# Designing a minibinder for a RimJ/RimL acetyltransferase

How can a small protein grip a surface that mixes greasy side chains, positive charges and bare backbone? Nonpolar groups favor burial, while polar groups need partners to replace the water they lose. This was the problem posed by a site on a RimJ/RimL family protein N-acetyltransferase from Psychrobacillus. Every structure and binding outcome described here was computed, not measured.

Target sequence: MEFTSQRLIFRLYEQGDMDFLYSMLSDSQMMKYIGNGNTRNREESHAFLERIQSHYKKNGEYGLKLLIRKKDGVPVGHAGIIPQQIDGEDELEIGYWIAKEFWGNGYAIEAASALLNRGIEQLGLTRLISLIQPENTRSILIANKNGMHLEKEVILKGKEVSVYTYQKK

Starting binder, 78 residues: MTKEEKFEILYDLAKEFFDDYVDVLEAEALDDEEKRKLFKKFARKSGKFTEEEIDELADVYVENFEEFAKFFLKKYLN

Computed backbone of the complex, before any changes:
């Protein structure tokens, strides 16, 4: 348990967390605005976990972390600073996803704000992005609340995606 | 109250509880009863409304869910 927000612990994903990861990746509502919107079966989810863990090996601050609620130890979602390549350039993306049963409690914006502050203020990063499909109103509002600004539109895997950016001044 | 006046009340409420509200903008994930329940939770939490007023506002919210989401986005970002 290395990193926390007010109510959440950001913990590394482990093999024992596969059922929770699968529950997120197999839910069409959770996946709607991620990539092409396709859900993942168990085998694909296992491959996804390996990719998450490969990020940890490069830098323990990077990759999706399991969000554990402090008060009762219940997993509520996942979030992290995720290495990405956009137009051939290396970028660091803030990604956050809250399981449906925990919506309405402010966990998404809490996780997003904690990651932004972690990256900019504690890790010395000067730039973080969010990759947001234009129809994803929730994520646009969260990015705006965090002081991120629309920088450009790009095409990723055939989908129009807005790049929202926080740049330390 | 007109629909427009009710939308302004809904806006003030959603803005007051922005962190909680932004989680629930995903219409496809919640059915009407779930939307109503969460709305009533925020409205009660504000302390500003009677139960009859909460029921009426919840009806407007659920019946106009997508229109209100567009209204909120437009007004909040401007």
């Amino acid at each position: 348990m290395e990193f926390t927000s007010q109510r959440l612990i950001f913990r590394l994903y482990e093999q024992g967390d596969m059922d929770f990861l699968y529950s997120m990746l197999s839910d069409s509502q959770m996946m709607k605005y991620i990539g092409n919107g396709n859900t993942r079966n168990r085998e694909e989810s296992h491959a996804f976990l390996e990719r998450i863990q490969s990020h940890y090996k490069k830098n323990g601050e990077y990759g999706l972390k399991l969000l554990i609620r402090k008060k009762d130890g219940v997993p509520v979602g996942h979030a992290g600073i995720i290495p990405q390549q956009i137009d051939g350039e290396d970028e660091l993306e803030i990604g956050y996803w809250i399981a449906k049963e925990f919506w309405g409690n402010g966990y998404a914006i809490e996780a997003a704000s904690a990651l932004l502050n972690r990256g900019i203020e504690q890790l010395g990063l000067t730039r973080l992005i969010s990759l947001i499909q234009p129809e994803n109103t929730r994520s646009i509002l969260i990015a705006n609340k965090n002081g991120m600004h629309l920088e450009k539109e790009v095409i990723l895997k055939g989908k129009e995606v807005s790049v929202y950016t926080y740049q330390k001044k | 109250m007109t629909k427009e006046e009710k939308f302004e009340i809904l806006y003030d409420l959603a803005k007051e509880f922005f962190d909680d509200y932004v989680d629930v903008l995903e219409a496809e994930a919640l059915d009407d009863e779930e939307k109503r329940k969460l709305f009533k939770k925020f409205a009660r939490k504000s302390g500003k409304f009677t139960e009859e007023e909460i029921d009426e506002l919840a009806d407007v919210y659920v019946e106009n869910f997508e229109e209100f989401a567009k209204f909120f986005l437009k007004k909040y970002l401007n």

In the starting model, the binder's second helix lay against the target's W103–G106 loop and helical residues including I109, R138, L141 and K145. The following binder loop and the fourth helix extended the interface. Each mutant was built from and compared with the best design so far, called the reference.

## 1. D to E at position 20

My read on this swap was a probable gain in predicted affinity. The binder's D20 had rested against target G104 and N105 and hydrogen-bonded to the G106 backbone. E20 kept the packing but lost the bond, while binder E26 gained contact with target T137. The longer acid may have let the helix settle more comfortably. This mutant became the reference.

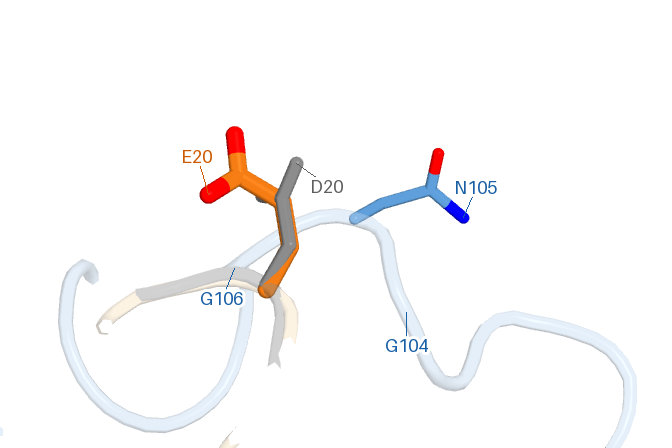
D to E at position 20 near G104, N105 and G106, with the old side chain gray, the new one orange and target residues blue. Only one of the repeated predictions is pictured each time, with dashes for its possible hydrogen bonds; some don't hold up in repeat predictions, and the text doesn't count them.

## 2. L to A at position 73

Following this swap, the modelled complex showed improved binding. L73, in the binder's fourth helix, had touched target T137 and L141. Alanine reached only L141, and binder L77 picked up target I140. Removing bulk perhaps allowed a better fit between the helices. A73 joined E20 in the reference.

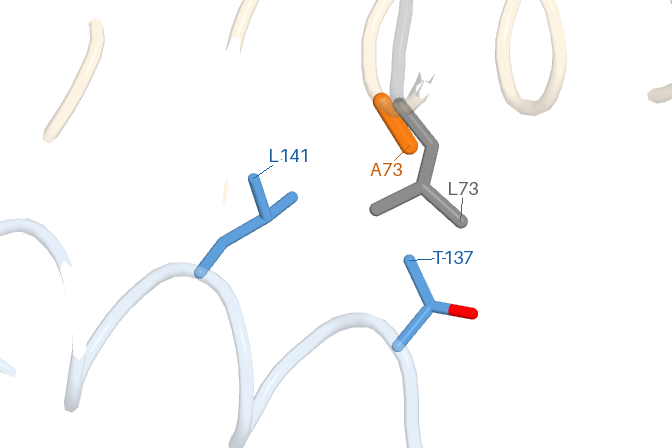
L to A at position 73, with target T137 and L141.

## 3. V to Y at position 24

This mutant's predicted affinity seemed about the same as the reference's. Valine, in the second helix, had touched target W103; tyrosine contacted W103 and G104 and hydrogen-bonded to their backbone. Binder D23 gained a salt bridge to target R138 but lost its bonds to N105 and G106. Gains and losses apparently cancelled, and V24 stayed.

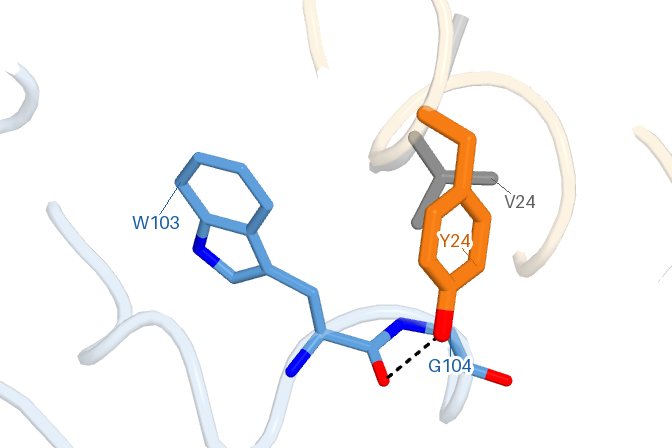
V to Y at position 24, with target W103 and G104.

## 4. D to L at position 23

This swap was predicted to be highly detrimental to binding. Binder D23 had hydrogen-bonded to the backbone of target G104, N105 and G106, and with leucine no reliable bound arrangement emerged. A carboxylate can accept bonds from several backbone NH groups at once. Leucine is similar in shape but accepts none, which probably explained the loss.

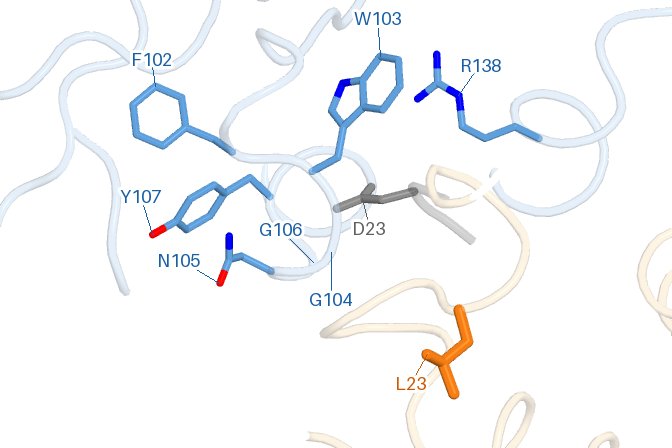
D to L at position 23, laid onto the earlier design's pose, with target F102 through Y107 and R138.

## 5. A to R at position 27 and F to R at position 42

I read this pair as a probable gain in computed affinity. In the binder's loop, A27 had touched target W103, whereas R27 lay against both W103 and R138. Arginine's flat tip can stack on aromatic rings and even on other arginines, which may have offset the charge repulsion. In the third helix, F42 had only grazed target G104, and R42 made no lasting contact.

Binder D23 also added a bond to the target's Y107 backbone, and binder L30 reached W103. Neither swap was tested alone, so the credit could not be divided. Both entered the reference.

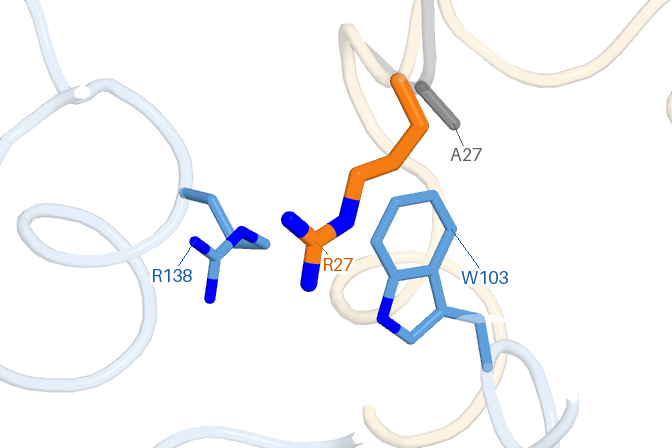
A to R at position 27, with target W103 and R138.

## 6. V to Y at position 24 and Y to F at position 61

With these swaps, the modelled complex showed severely impaired binding. Y24 touched target G104 instead of W103, and binder D23 lost its bond to Y107. Position 61, in the fourth helix, stayed off the interface. Since Y24 had been neutral in an earlier reference, the cause could have been F61, the changed surroundings or both. The pair was discarded.

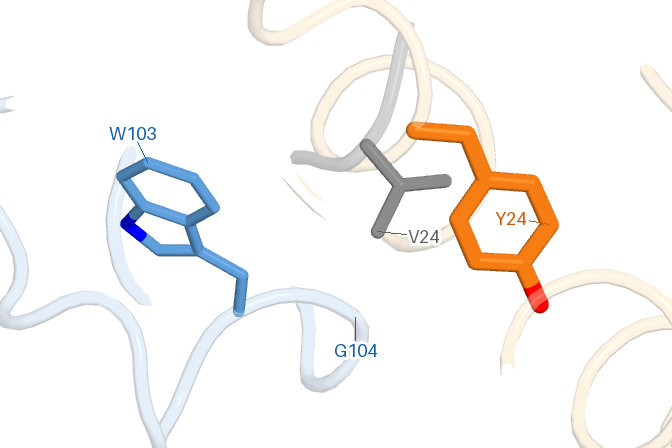
V to Y at position 24, with target W103 and G104.

## 7. F to V at position 18

The mutant's computed affinity appeared lower than the reference's. F18, in the binder's second helix, had spanned target I109, L141 and K145, but valine reached only K145. The smaller side chain presumably left the hydrophobic patch poorly covered, so F18 was retained.

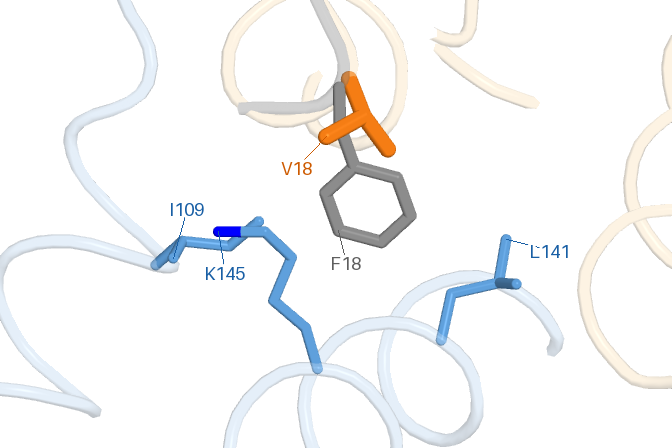
F to V at position 18, with target I109, L141 and K145.

## 8. L to M at position 30

This swap was likely detrimental to binding, according to the prediction. L30 in the binder's loop had leaned on target W103, while methionine found no stable partner. Binder D23 lost its bond to Y107, and R27 left target R138. Branched leucine may have braced the loop better than flexible methionine, and it stayed.

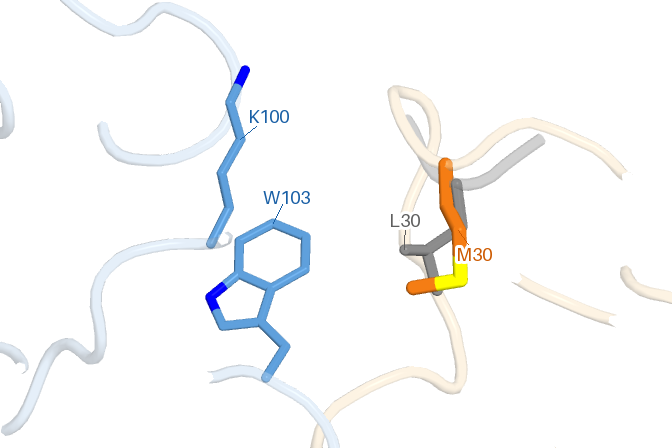
L to M at position 30, with target K100 and W103.

## 9. R to Y at position 27

Here my read was a probable loss in predicted affinity. Tyrosine kept target W103 and reached Q29 and K100, but gave up R138. Binder A29 lost its backbone bond to K100, and D23 its bond to Y107. The ring seemed to fill the space at the cost of neighboring hydrogen bonds, and the reference stood.

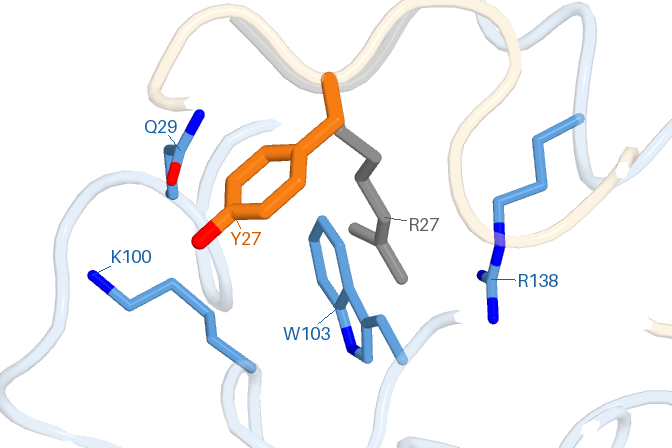
R to Y at position 27, with target Q29, K100, W103 and R138.

## 10. R to G at position 27

After this swap, modelled binding was greatly weakened. Glycine held neither target W103 nor R138, and binder E26 lost a hydrogen bond to target T137. Removing the side chain probably both stripped away packing and loosened the loop. R27 remained.

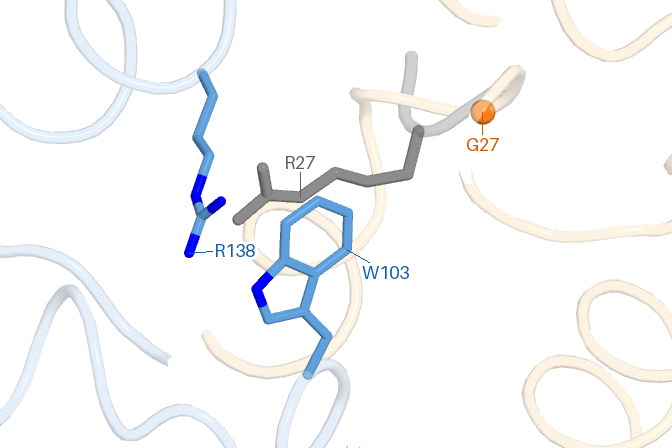
R to G at position 27, with target W103 and R138.

## 11. A to L at position 14 and E to P at position 26

This double mutant's predicted affinity fell below the reference's. Position 14, in the first helix, had no persistent target contact either way. In the loop, P26 traded glutamate's bond to target T137 for packing against W103 and R138, and binder D23 lost its bond to Y107. Rigid proline may have reshaped the loop, though L14 could also have contributed. Neither was kept.

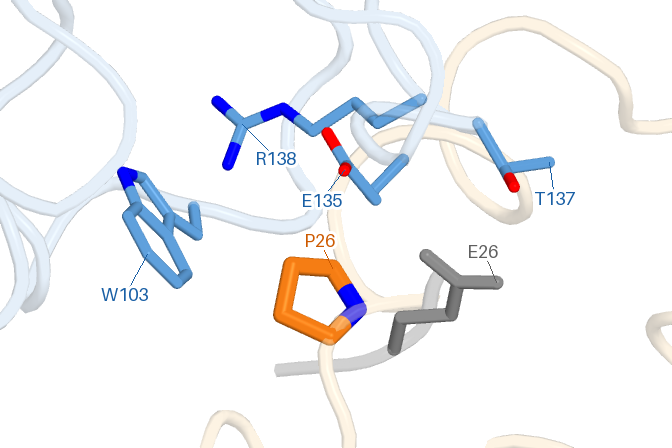
E to P at position 26, with target W103, E135, T137 and R138.

## 12. V to Y at position 24 and E to P at position 26

Together these swaps were predicted to harm binding badly. Y24 added contact with target G104 and a bond to the W103 backbone, while P26 touched R138 but gave up the T137 bond. Binder E20 came away from G104 and N105, suggesting a shifted helix. The blame could not be assigned to one swap, and both were dropped.

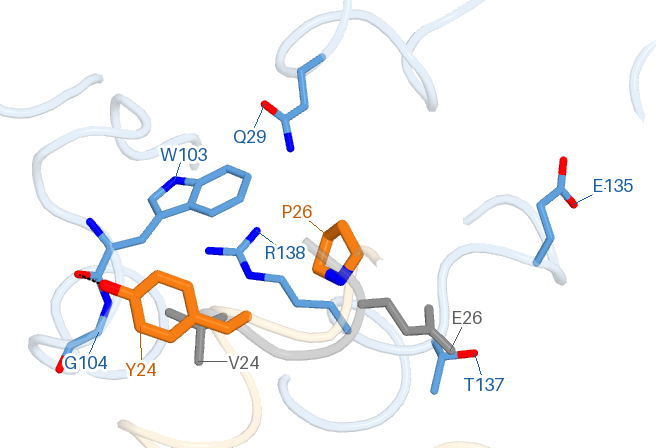
V to Y at position 24 and E to P at position 26, with target Q29, W103, G104, E135, T137 and R138.

## 13. D to Q at position 23

I read this swap as a probable large loss in computed affinity. Aspartate had bonded to the target backbone from G104 through Y107, but the glutamine mutant could not be placed with confidence. Glutamine is polar, yet longer and uncharged. Together with the leucine result, this suggested that the loop needed a short carboxylate, and D23 stayed.

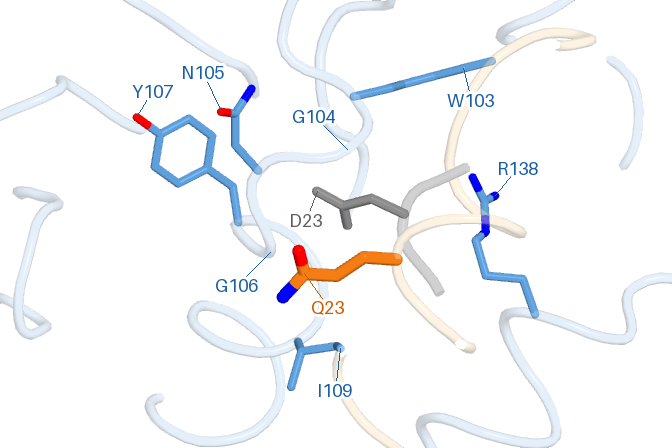
D to Q at position 23, with target W103 through Y107, I109 and R138.

## 14. A to M at position 73

Following this swap, the complex showed weaker predicted binding. Binder A73 had only brushed target T137 and L141, whereas methionine pressed against both. As with leucine, more contact came with a poorer result, perhaps because bulk hindered the helix's fit. Alanine was retained.

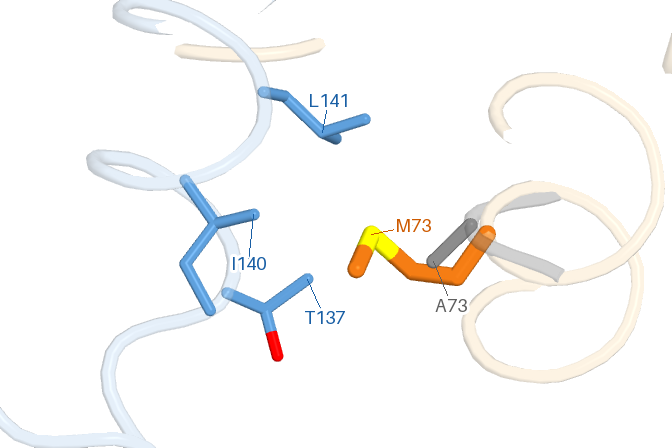
A to M at position 73, with target T137, I140 and L141.

## 15. R to E at position 27

This mutant's modelled affinity appeared far lower than the reference's. An acid might have paired with target R138, but E27 engaged neither it nor W103. Binder E26 and A29 also lost their bonds to target T137 and K100. Packing apparently mattered more here than opposite charge, and R27 stayed.

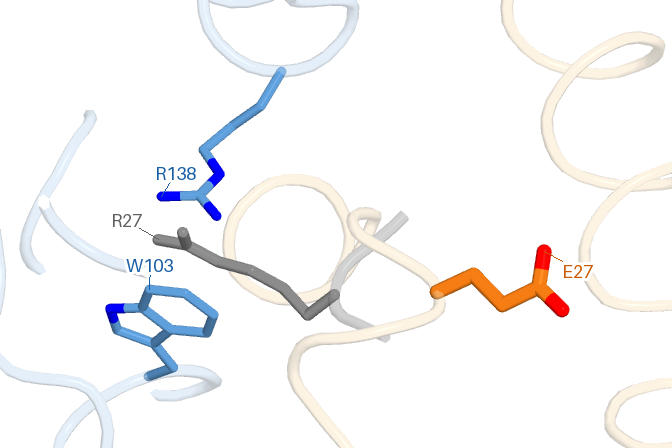
R to E at position 27, with target W103 and R138.

## 16. E to I at position 20

This swap was expected, from the model, to be strongly detrimental to binding. Isoleucine touched target G104 and N105 as glutamate had, although binder L25, R27 and A29 each lost packing. A branched hydrocarbon may have suited this polar spot poorly, but the local contacts did not explain so large a drop. E20 was kept.

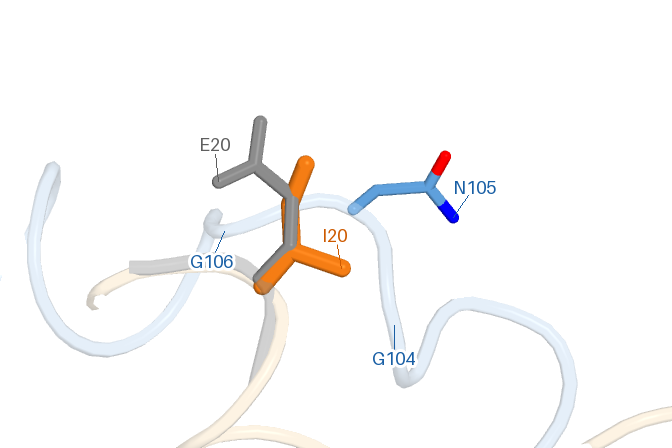
E to I at position 20, with target G104, N105 and G106.

## What the target wants

The best design was mutant 5, carrying E20, R27, R42 and A73. It was predicted to bind far better than the start, with a confidently modelled interface.

Final sequence: MTKEEKFEILYDLAKEFFDEYVDVLEREALDDEEKRKLFKKRARKSGKFTEEEIDELADVYVENFEEFAKFFAKKYLN

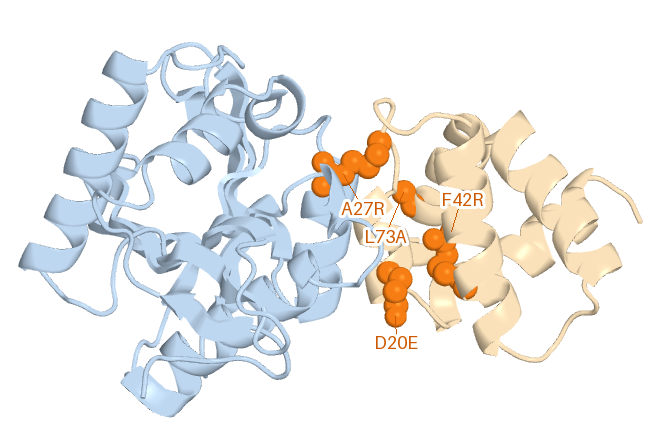
The final complex, with the target pale blue, the binder pale orange and side chains that differ from the start as orange spheres.

The predictions favored aspartate at binder position 23 to engage the target's G104–Y107 backbone, with glutamate nearby at 20. They favored the large hydrophobe F18 over target I109 and L141, but a small residue at 73. Around target W103, they preferred arginine at 27, which also reached R138, and leucine at 30. Binder D19 paired with target K145, and V22, F72, Y76 and L77 surrounded L141, though these positions were never varied.

The predictions argued against replacing D23, shrinking F18, enlarging A73 or putting isoleucine at 20. They also disfavored methionine at 30 and tyrosine, glycine or glutamate at 27. Tyrosine at 24 never brought a gain, and proline at 26 appeared only in pairs that fared worse.